The target was an ester cyclase from Catellatospora bangladeshensis, possibly a single domain of it, and the binder was an 82-residue minibinder.

Target sequence: MTNDEVARNLQTMDELDFRAWNGADWHGSFARCHTDDVVVELHGQPRTHGIDEHIDAMKAIVDSAGGTPPQVASHPIAFGSGEWTCVVGEFEDGRRMVTIAKWRDGAIAEEHIWL

Starting binder: RRRRFLFESAEELVEALTEVLEILRRFGPSFARHAPLFARIFFNAAEQQLERSPRRERRRIRRVLRRARRELRRLRRRFARR

Folding the sequences together gives this model.
Amino acid sequence: MTNDEVARNLQTMDELDFRAWNGADWHGSFARCHTDDVVVELHGQPRTHGIDEHIDAMKAIVDSAGGTPPQVASHPIAFGSGEWTCVVGEFEDGRRMVTIAKWRDGAIAEEHIWL
Amino acid sequence: RRRRFLFESAEELVEALTEVLEILRRFGPSFARHAPLFARIFFNAAEQQLERSPRRERRRIRRVLRRARRELRRLRRRFARR
């Protein structure tokens, strides 16, 4: 895995958080950032299999937050190696999250999220 | 806006590691299972950045990275016992 591929994957992480999630673009850019068969572990929640289950789980989180996605303000720490990335996200209210993602062909195939 | 990896100096590396370790402590046991994966990703990325760092900083950065490896092993052992 080249440094250029890692850089492209980190750019896709920016698109995922700052465009797709922040804009609730579930069936557009959010879906395009993941493989169809993505496995997601949002720790504290049941594991999801496939992009449709992931989207449903994310919509449920947005609903529980009052109908607007909690906004990601920045990625203060972001790095990657091989087929993996690790990103620390900071929400507008100051909370931090960690996302570890495994990539396949420019899309996330496995995702681990701690909130 | 700097879009390079974590650091260009030993001081920047220390700041980034301090922040990462603080975040990891908040998640405790729920993150402990993935700490080896995190460490592999982090240190591989840091070694790649080290090759692009000025020669005068490399020895200091290596020392910081060795210390960070010890701290992450200690943190991992701590949560594995719980």

The site lay mainly across the target's strands, including Ile77, Phe79, Trp84, Arg96, Ile100 and Trp114. The binder faced it with two helices and an N-terminal loop. All structures and binding effects were computed, not measured.

Each mutant was compared with the reference, the best design so far, and its substitutions were kept only if it became the new reference. Below, substituted residues are the binder's, and their contact partners are the target's.

## Mutant 1

p.Leu37Met changed a helix 2 residue resting on Trp84, and p.Arg52His one that grazed Asn3. A look at the pair showed impaired predicted binding. Met37 additionally reached Ile100 and His112, while His52 stayed marginal. Binder Phe31 lost Ile100 and Ala45 lost Phe79, so the extra reach may have unsettled other packing.

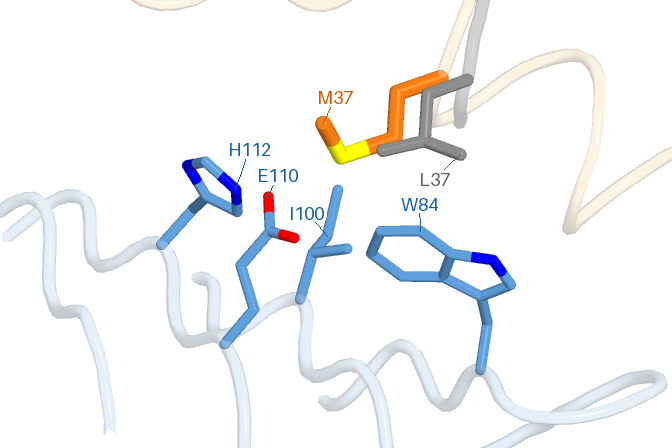
p.Leu37Met beside target Trp84, Ile100 and His112, with the old side chain gray, the new one orange and target residues blue. Throughout, dashed lines are the polar contacts of just the one model drawn; the text follows the consensus of the predictions, so the two can differ.

## Mutant 2

p.Phe38Ile replaced a helix 2 ring lying against Phe79, Cys86 and Ile100, and p.Gln48Thr a residue skimming Asn3, Gly80 and Ser81. The computed effect on binding was unfavorable. Ile38 retained only Ile100, probably being too short to span the patch, and Thr48 just brushed Asn3.

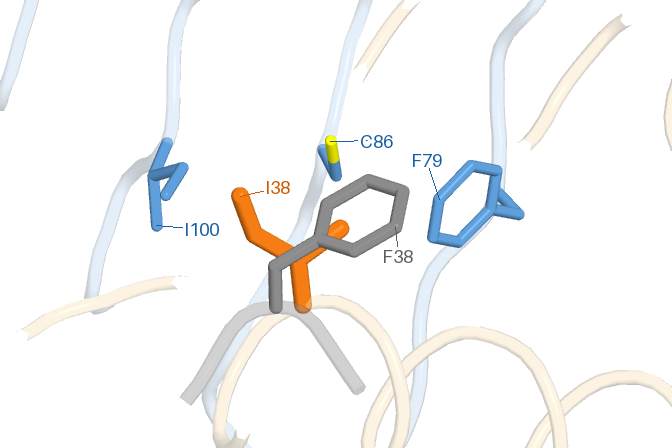
p.Phe38Ile with target Phe79, Cys86 and Ile100.

## Mutant 3

p.Leu6Phe altered a loop residue without a steady partner, and p.Ala45Val a helix 2 contact with Phe79. Against the reference, predicted binding was a tie. Phe6 grazed Asn3 and Val45 added Gly80, apparently modest gains at the edge of the site.

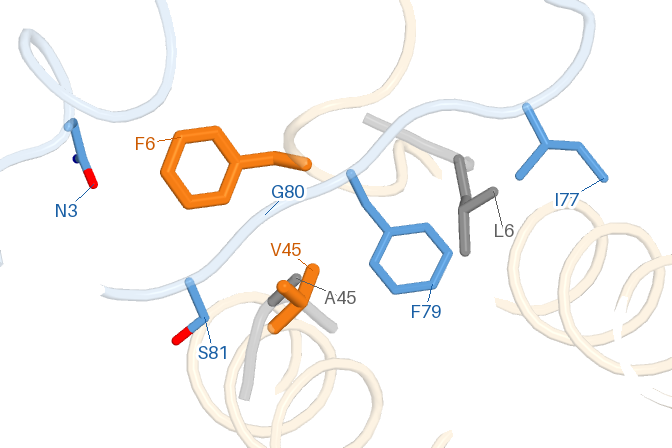
p.Ala45Val and p.Leu6Phe near target Asn3, Phe79 and Gly80.

## Mutant 4

p.Val20Leu lengthened a helix 1 side chain on Ile77, and p.His34Met replaced a helix 2 ring against His112 and Trp114. Together they improved predicted affinity, and this mutant became the reference. Both kept their partners, and binder Phe27 gained Val98. Longer or more flexible nonpolar side chains may have fitted more snugly, though neither substitution was tested alone.

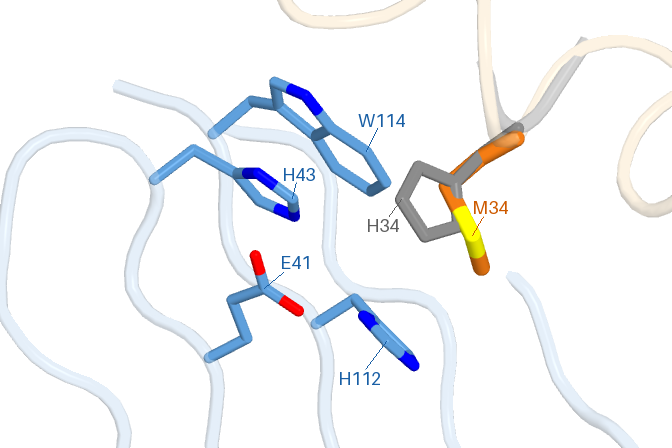
p.His34Met beside target His112 and Trp114.

## Mutant 5

p.Arg4Trp removed a loop arginine that paired with Asp14, lay against Leu10 and hydrogen-bonded to its backbone. p.Ile41Gly removed a helix 2 side chain touching Phe79, Gly80 and Trp84. The pair severely impaired modelled binding. Trp4 only brushed Ala78, and Gly41 hardly met Phe79 and Ser81. Glycine probably left a gap and loosened the helix, and the lost salt bridge may have added to the cost.

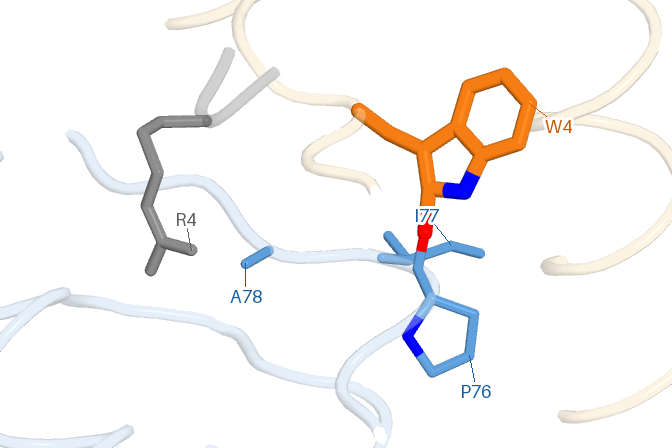
p.Arg4Trp near target Pro76, Ile77 and Ala78, with the old binder laid onto the new pose.

## Mutant 6

In helix 1, p.Ile23Glu changed a contact with Val88, and p.Phe27Leu one with Val98, Trp114 and Leu115. The predicted effect was favorable, making this the new reference. Glu23 lay against Arg96 and formed a salt bridge, while Leu27 kept Val98 and Trp114. Binder Arg26 gained hydrogen bonds to the backbone of Arg96 and Leu115. These polar links plausibly outweighed the loss of binder Arg4's hold on Leu10 and Asp14.

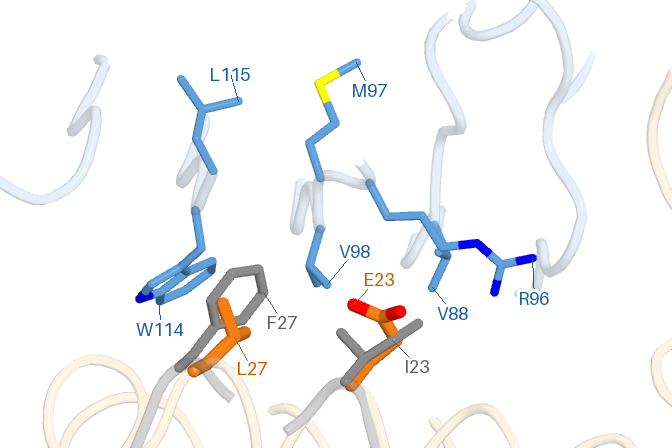
p.Phe27Leu and p.Ile23Glu among target Val88, Arg96, Val98 and Trp114.

## Mutant 7

p.Glu19Gly removed a helix 1 salt bridge to Arg96, and p.Phe31Leu shrank a helix 2 residue set against Ile100 and Trp114. In predicted binding, the advantage went to the reference. Gly19 scarcely reached Ile77, and Leu31 kept Trp114 but traded Ile100 for Val98. Either the missing charge or the smaller side chain could have been responsible.

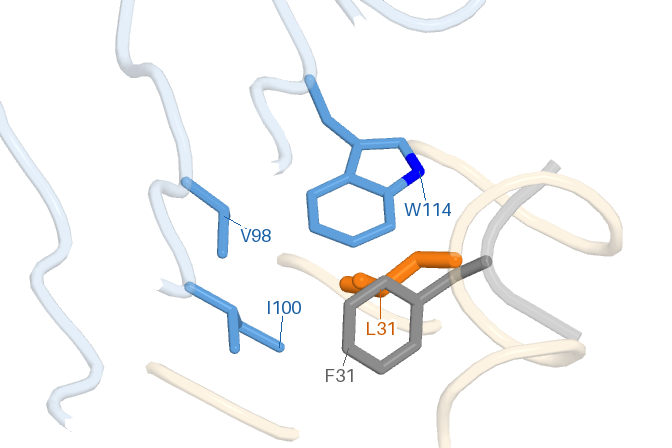
p.Phe31Leu with target Val98, Ile100 and Trp114.

## Mutant 8

p.Leu20Thr changed a residue now resting on Ile77 and Phe79, and p.Ala45Val revisited another Phe79 contact. Once they were introduced, expected affinity was compromised. Thr20 barely reached Ile77, while Val45 again added Gly80. Since Val45 had appeared in a neutral mutant, the short, polar threonine was the likelier cause.

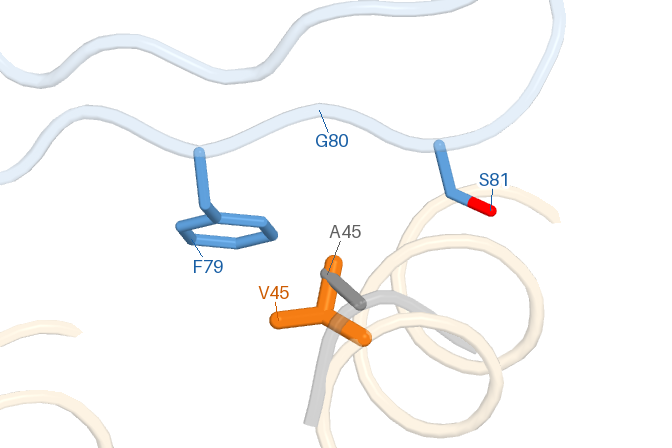
p.Ala45Val beside target Phe79, Gly80 and Ser81.

## Mutant 9

p.Leu6Thr altered a loop residue that had settled on Phe79, and p.Phe38Trp enlarged the ring against Phe79, Cys86 and Ile100. On inspection, the pair weakened predicted binding. Thr6 had no steady partner, and Trp38 kept only Ile100. Smaller and larger replacements had now lost the same contacts, suggesting that phenylalanine's shape mattered at 38.

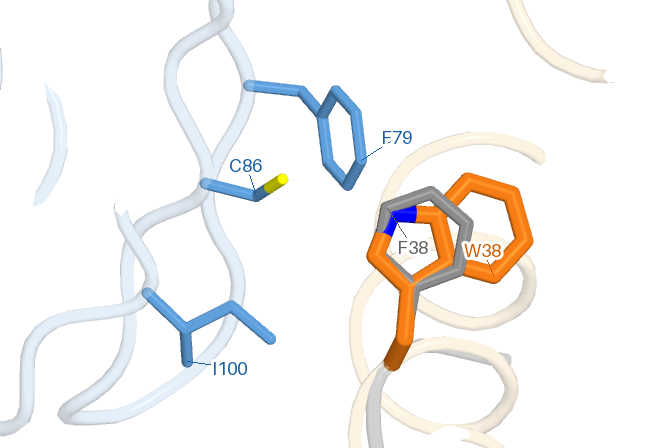
p.Phe38Trp with target Phe79, Cys86 and Ile100.

## Mutant 10

p.Leu37Tyr changed a Trp84 contact, and p.Asn44Ile a helix 2 residue skimming Ser81. The computed effect was strongly unfavorable. Tyr37 stayed on Trp84 and Ile44 met Ser81 more fully, but binder Leu6 lost Phe79 and Ile41 lost Cys86. These shifts did not readily explain so large a drop.

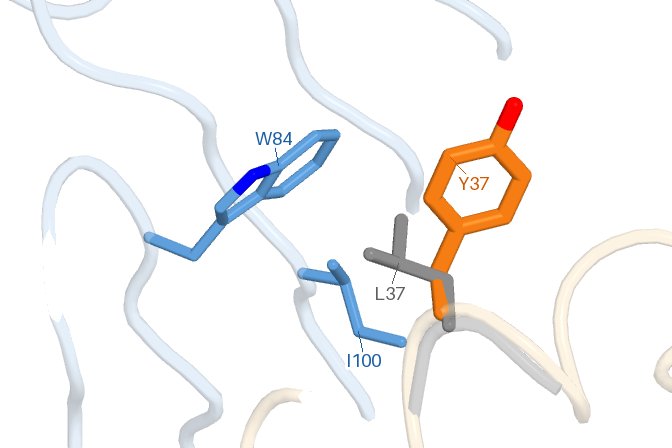
p.Leu37Tyr beside target Trp84 and Ile100.

## Mutant 11

p.Leu6Ile and p.Ala45Gln both changed residues lying on Phe79. The predicted comparison favored the reference. Ile6 lost steady contact, while Gln45 stayed on the ring. Like threonine, isoleucine branches near the backbone and may have lacked reach, and a polar amide may have suited the aromatic surface poorly.

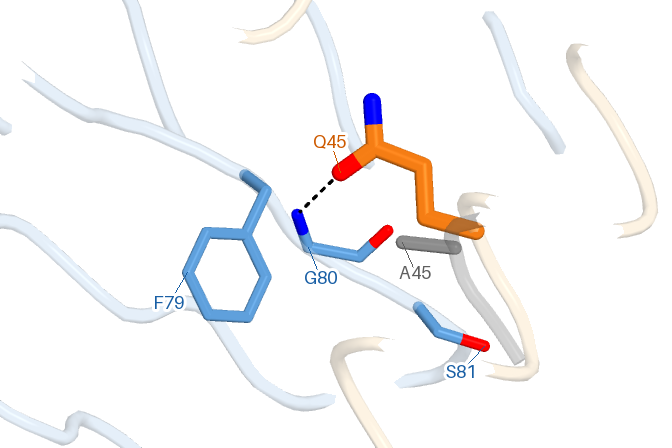
p.Ala45Gln near target Phe79, Gly80 and Ser81.

## Mutant 12

p.Asn44Ile again replaced the residue skimming Ser81, this time with p.Ala45Lys at the Phe79 contact. With both introduced, modelled affinity was badly compromised. Ile44 only grazed Ser81, Lys45 lay on Phe79, and binder Leu6 lost that ring. A charge beside it may have been costly, but Ile44, shared with mutant 10, was also suspect.

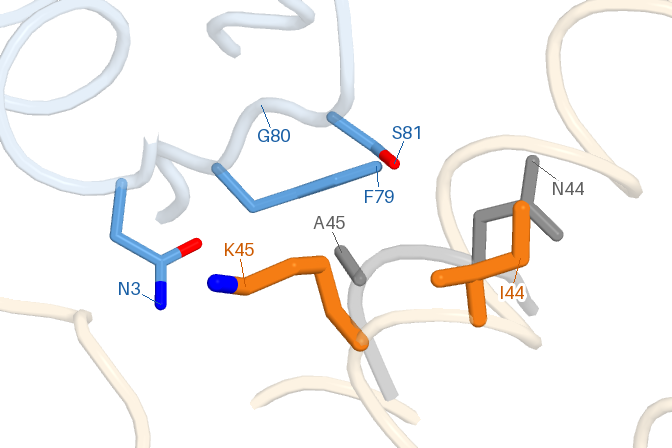
p.Ala45Lys and p.Asn44Ile near target Phe79, Gly80 and Ser81.

## Mutant 13

p.Glu19Phe replaced a salt-bridge partner of Arg96, and p.Phe42Asp a helix 2 ring against Phe79. The pair sharply impaired predicted binding. No reliable pose emerged, so new contacts could not be read. Each substitution plausibly mismatched its surroundings, offering a ring to a charge and a charge to a ring.

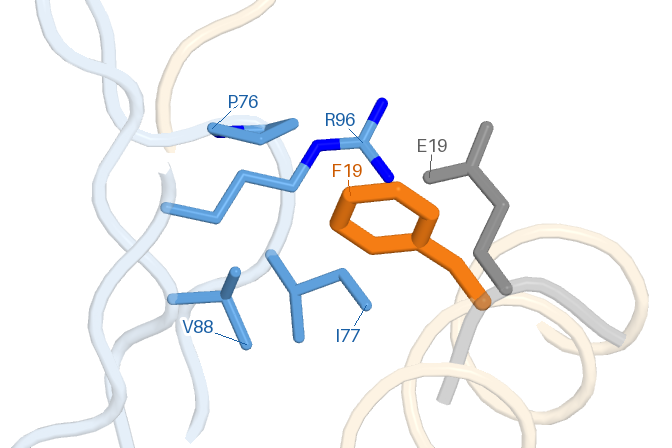
p.Glu19Phe with target Ile77, Val88 and Arg96.

## Mutant 14

p.Arg26Glu reversed the charge of the helix 1 residue bonded to the backbone of Arg96 and Leu115, and p.Leu37Ile reshaped a Trp84 contact. The effect on expected binding was unfavorable. Ile37 kept Trp84, but Glu26 found no steady partner, probably because a carboxylate cannot donate hydrogen bonds to backbone carbonyls.

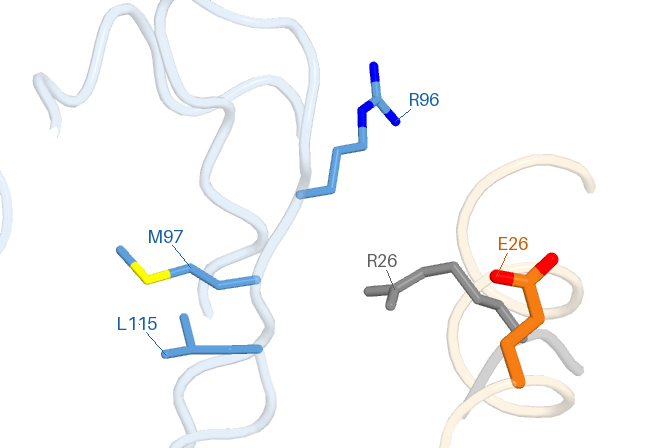
p.Arg26Glu near target Arg96, Met97 and Leu115.

## Mutant 15

p.Ile41Gln changed the residue set among Phe79, Gly80, Trp84 and Cys86, and p.Gln48Glu one skimming Asn3, Gly80 and Ser81. The reference held the predicted advantage. Gln41 kept Trp84 and Cys86 and hydrogen-bonded to Ser81, but left Phe79 and Gly80. Glu48 only brushed Asn3. The new bond apparently did not repay the lost nonpolar packing.

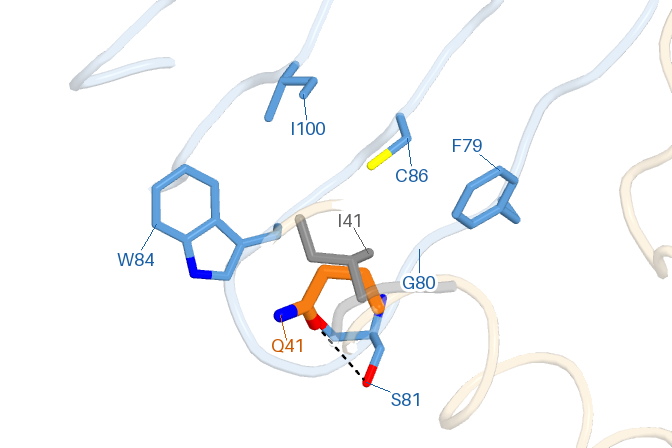
p.Ile41Gln among target Phe79, Ser81, Trp84 and Cys86.

## Mutant 16

p.Arg1Tyr replaced a loop residue lying on Phe18, and p.Ile41Tyr put a ring in the position bounded by Phe79, Gly80, Trp84 and Cys86. The resulting predicted affinity was greatly reduced. The model found no trustworthy pose. Tyrosine may have been too bulky at 41, although the loop substitution could also have contributed.

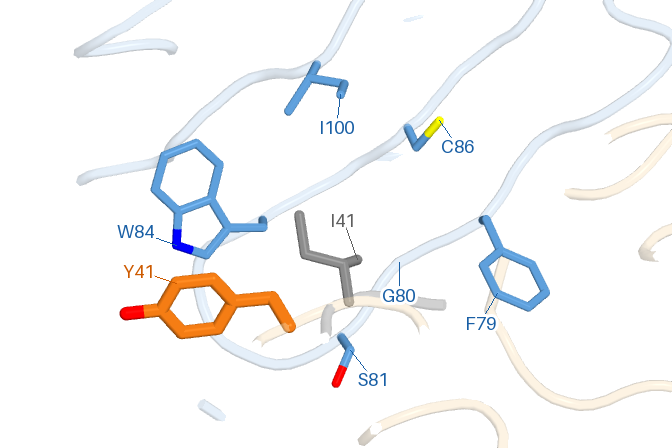
p.Ile41Tyr with target Phe79, Gly80, Trp84 and Cys86.

## Mutant 17

p.Ile41Asp placed a charge at that same position, and p.Asn44Thr changed the residue skimming Ser81. Examined together, they severely weakened computed binding. The pose was again uncertain. Burying a carboxylate among largely nonpolar residues was a likely penalty, though Thr44's share remained unknown.

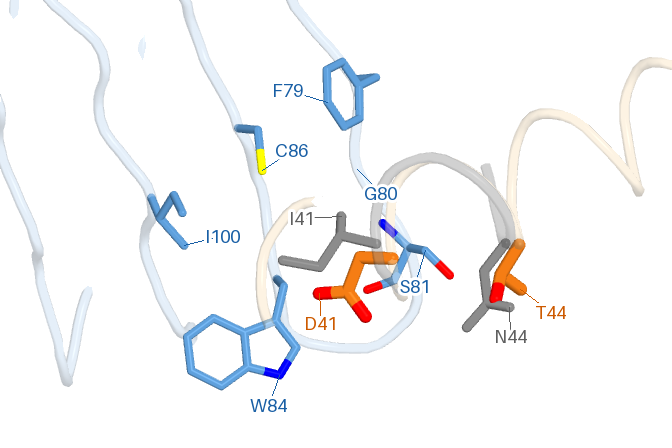
p.Ile41Asp and p.Asn44Thr near target Phe79, Ser81 and Trp84, with the mutant laid onto the earlier design's pose.

## Mutant 18

p.Phe31Lys replaced the ring against Ile100 and Trp114, and p.Gln48His the residue skimming Asn3, Gly80 and Ser81. The predicted effect was strongly unfavorable. His48 hydrogen-bonded to Asn3, but Lys31 kept only Trp114, and binder Arg26 lost its backbone bonds. Like leucine, lysine failed to hold Ile100, and its charge probably added a penalty.

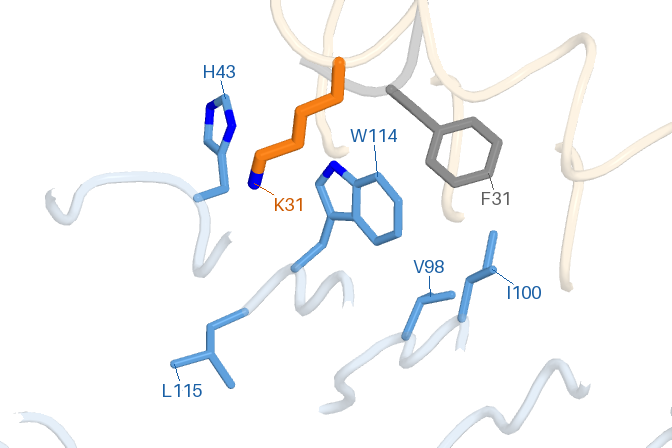
p.Phe31Lys with target Val98, Ile100 and Trp114.

## What the target favored

The best design was mutant 6, carrying p.Val20Leu, p.Ile23Glu, p.Phe27Leu and p.His34Met. Its interface was modelled with confidence, and its predicted binding was far better than the starting binder's.

Final binder: RRRRFLFESAEELVEALTELLEELRRLGPSFARMAPLFARIFFNAAEQQLERSPRRERRRIRRVLRRARRELRRLRRRFARR

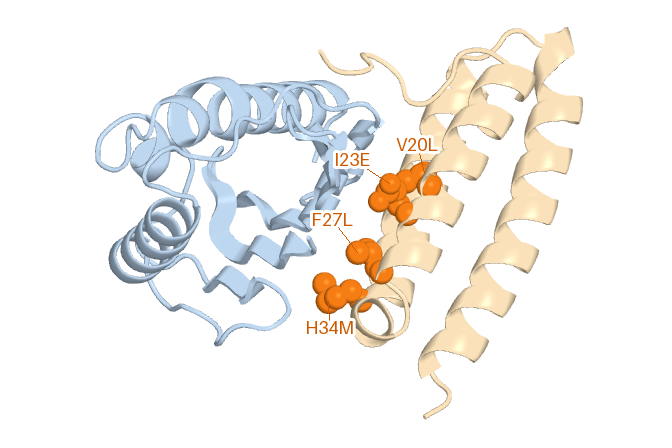
The final complex, with the target pale blue, the binder pale orange and side chains that differ from the start as orange spheres.

Substitutions came in pairs, so preferences at single positions remained inferences. The predictions favored a nonpolar core on helix 2: binder Phe31 against Ile100 and Trp114, Phe38 across Phe79, Cys86 and Ile100, and Ile41 among Phe79, Gly80, Trp84 and Cys86. Around it they favored Met34 and Leu27 on Trp114, Leu37 on Trp84, and Leu6, Leu20, Phe42 and a small residue at 45 on Phe79. Near the target's Arg96, they favored acidic binder residues at 19 and 23, with Arg26 donating hydrogen bonds to the target backbone.

The predictions disfavored mutants that put charged or polar side chains into the core, resized Phe38 or Ile41, replaced Asn44, or removed Glu19 or Arg26. New hydrogen bonds at the rim did not rescue mutants that had lost central packing.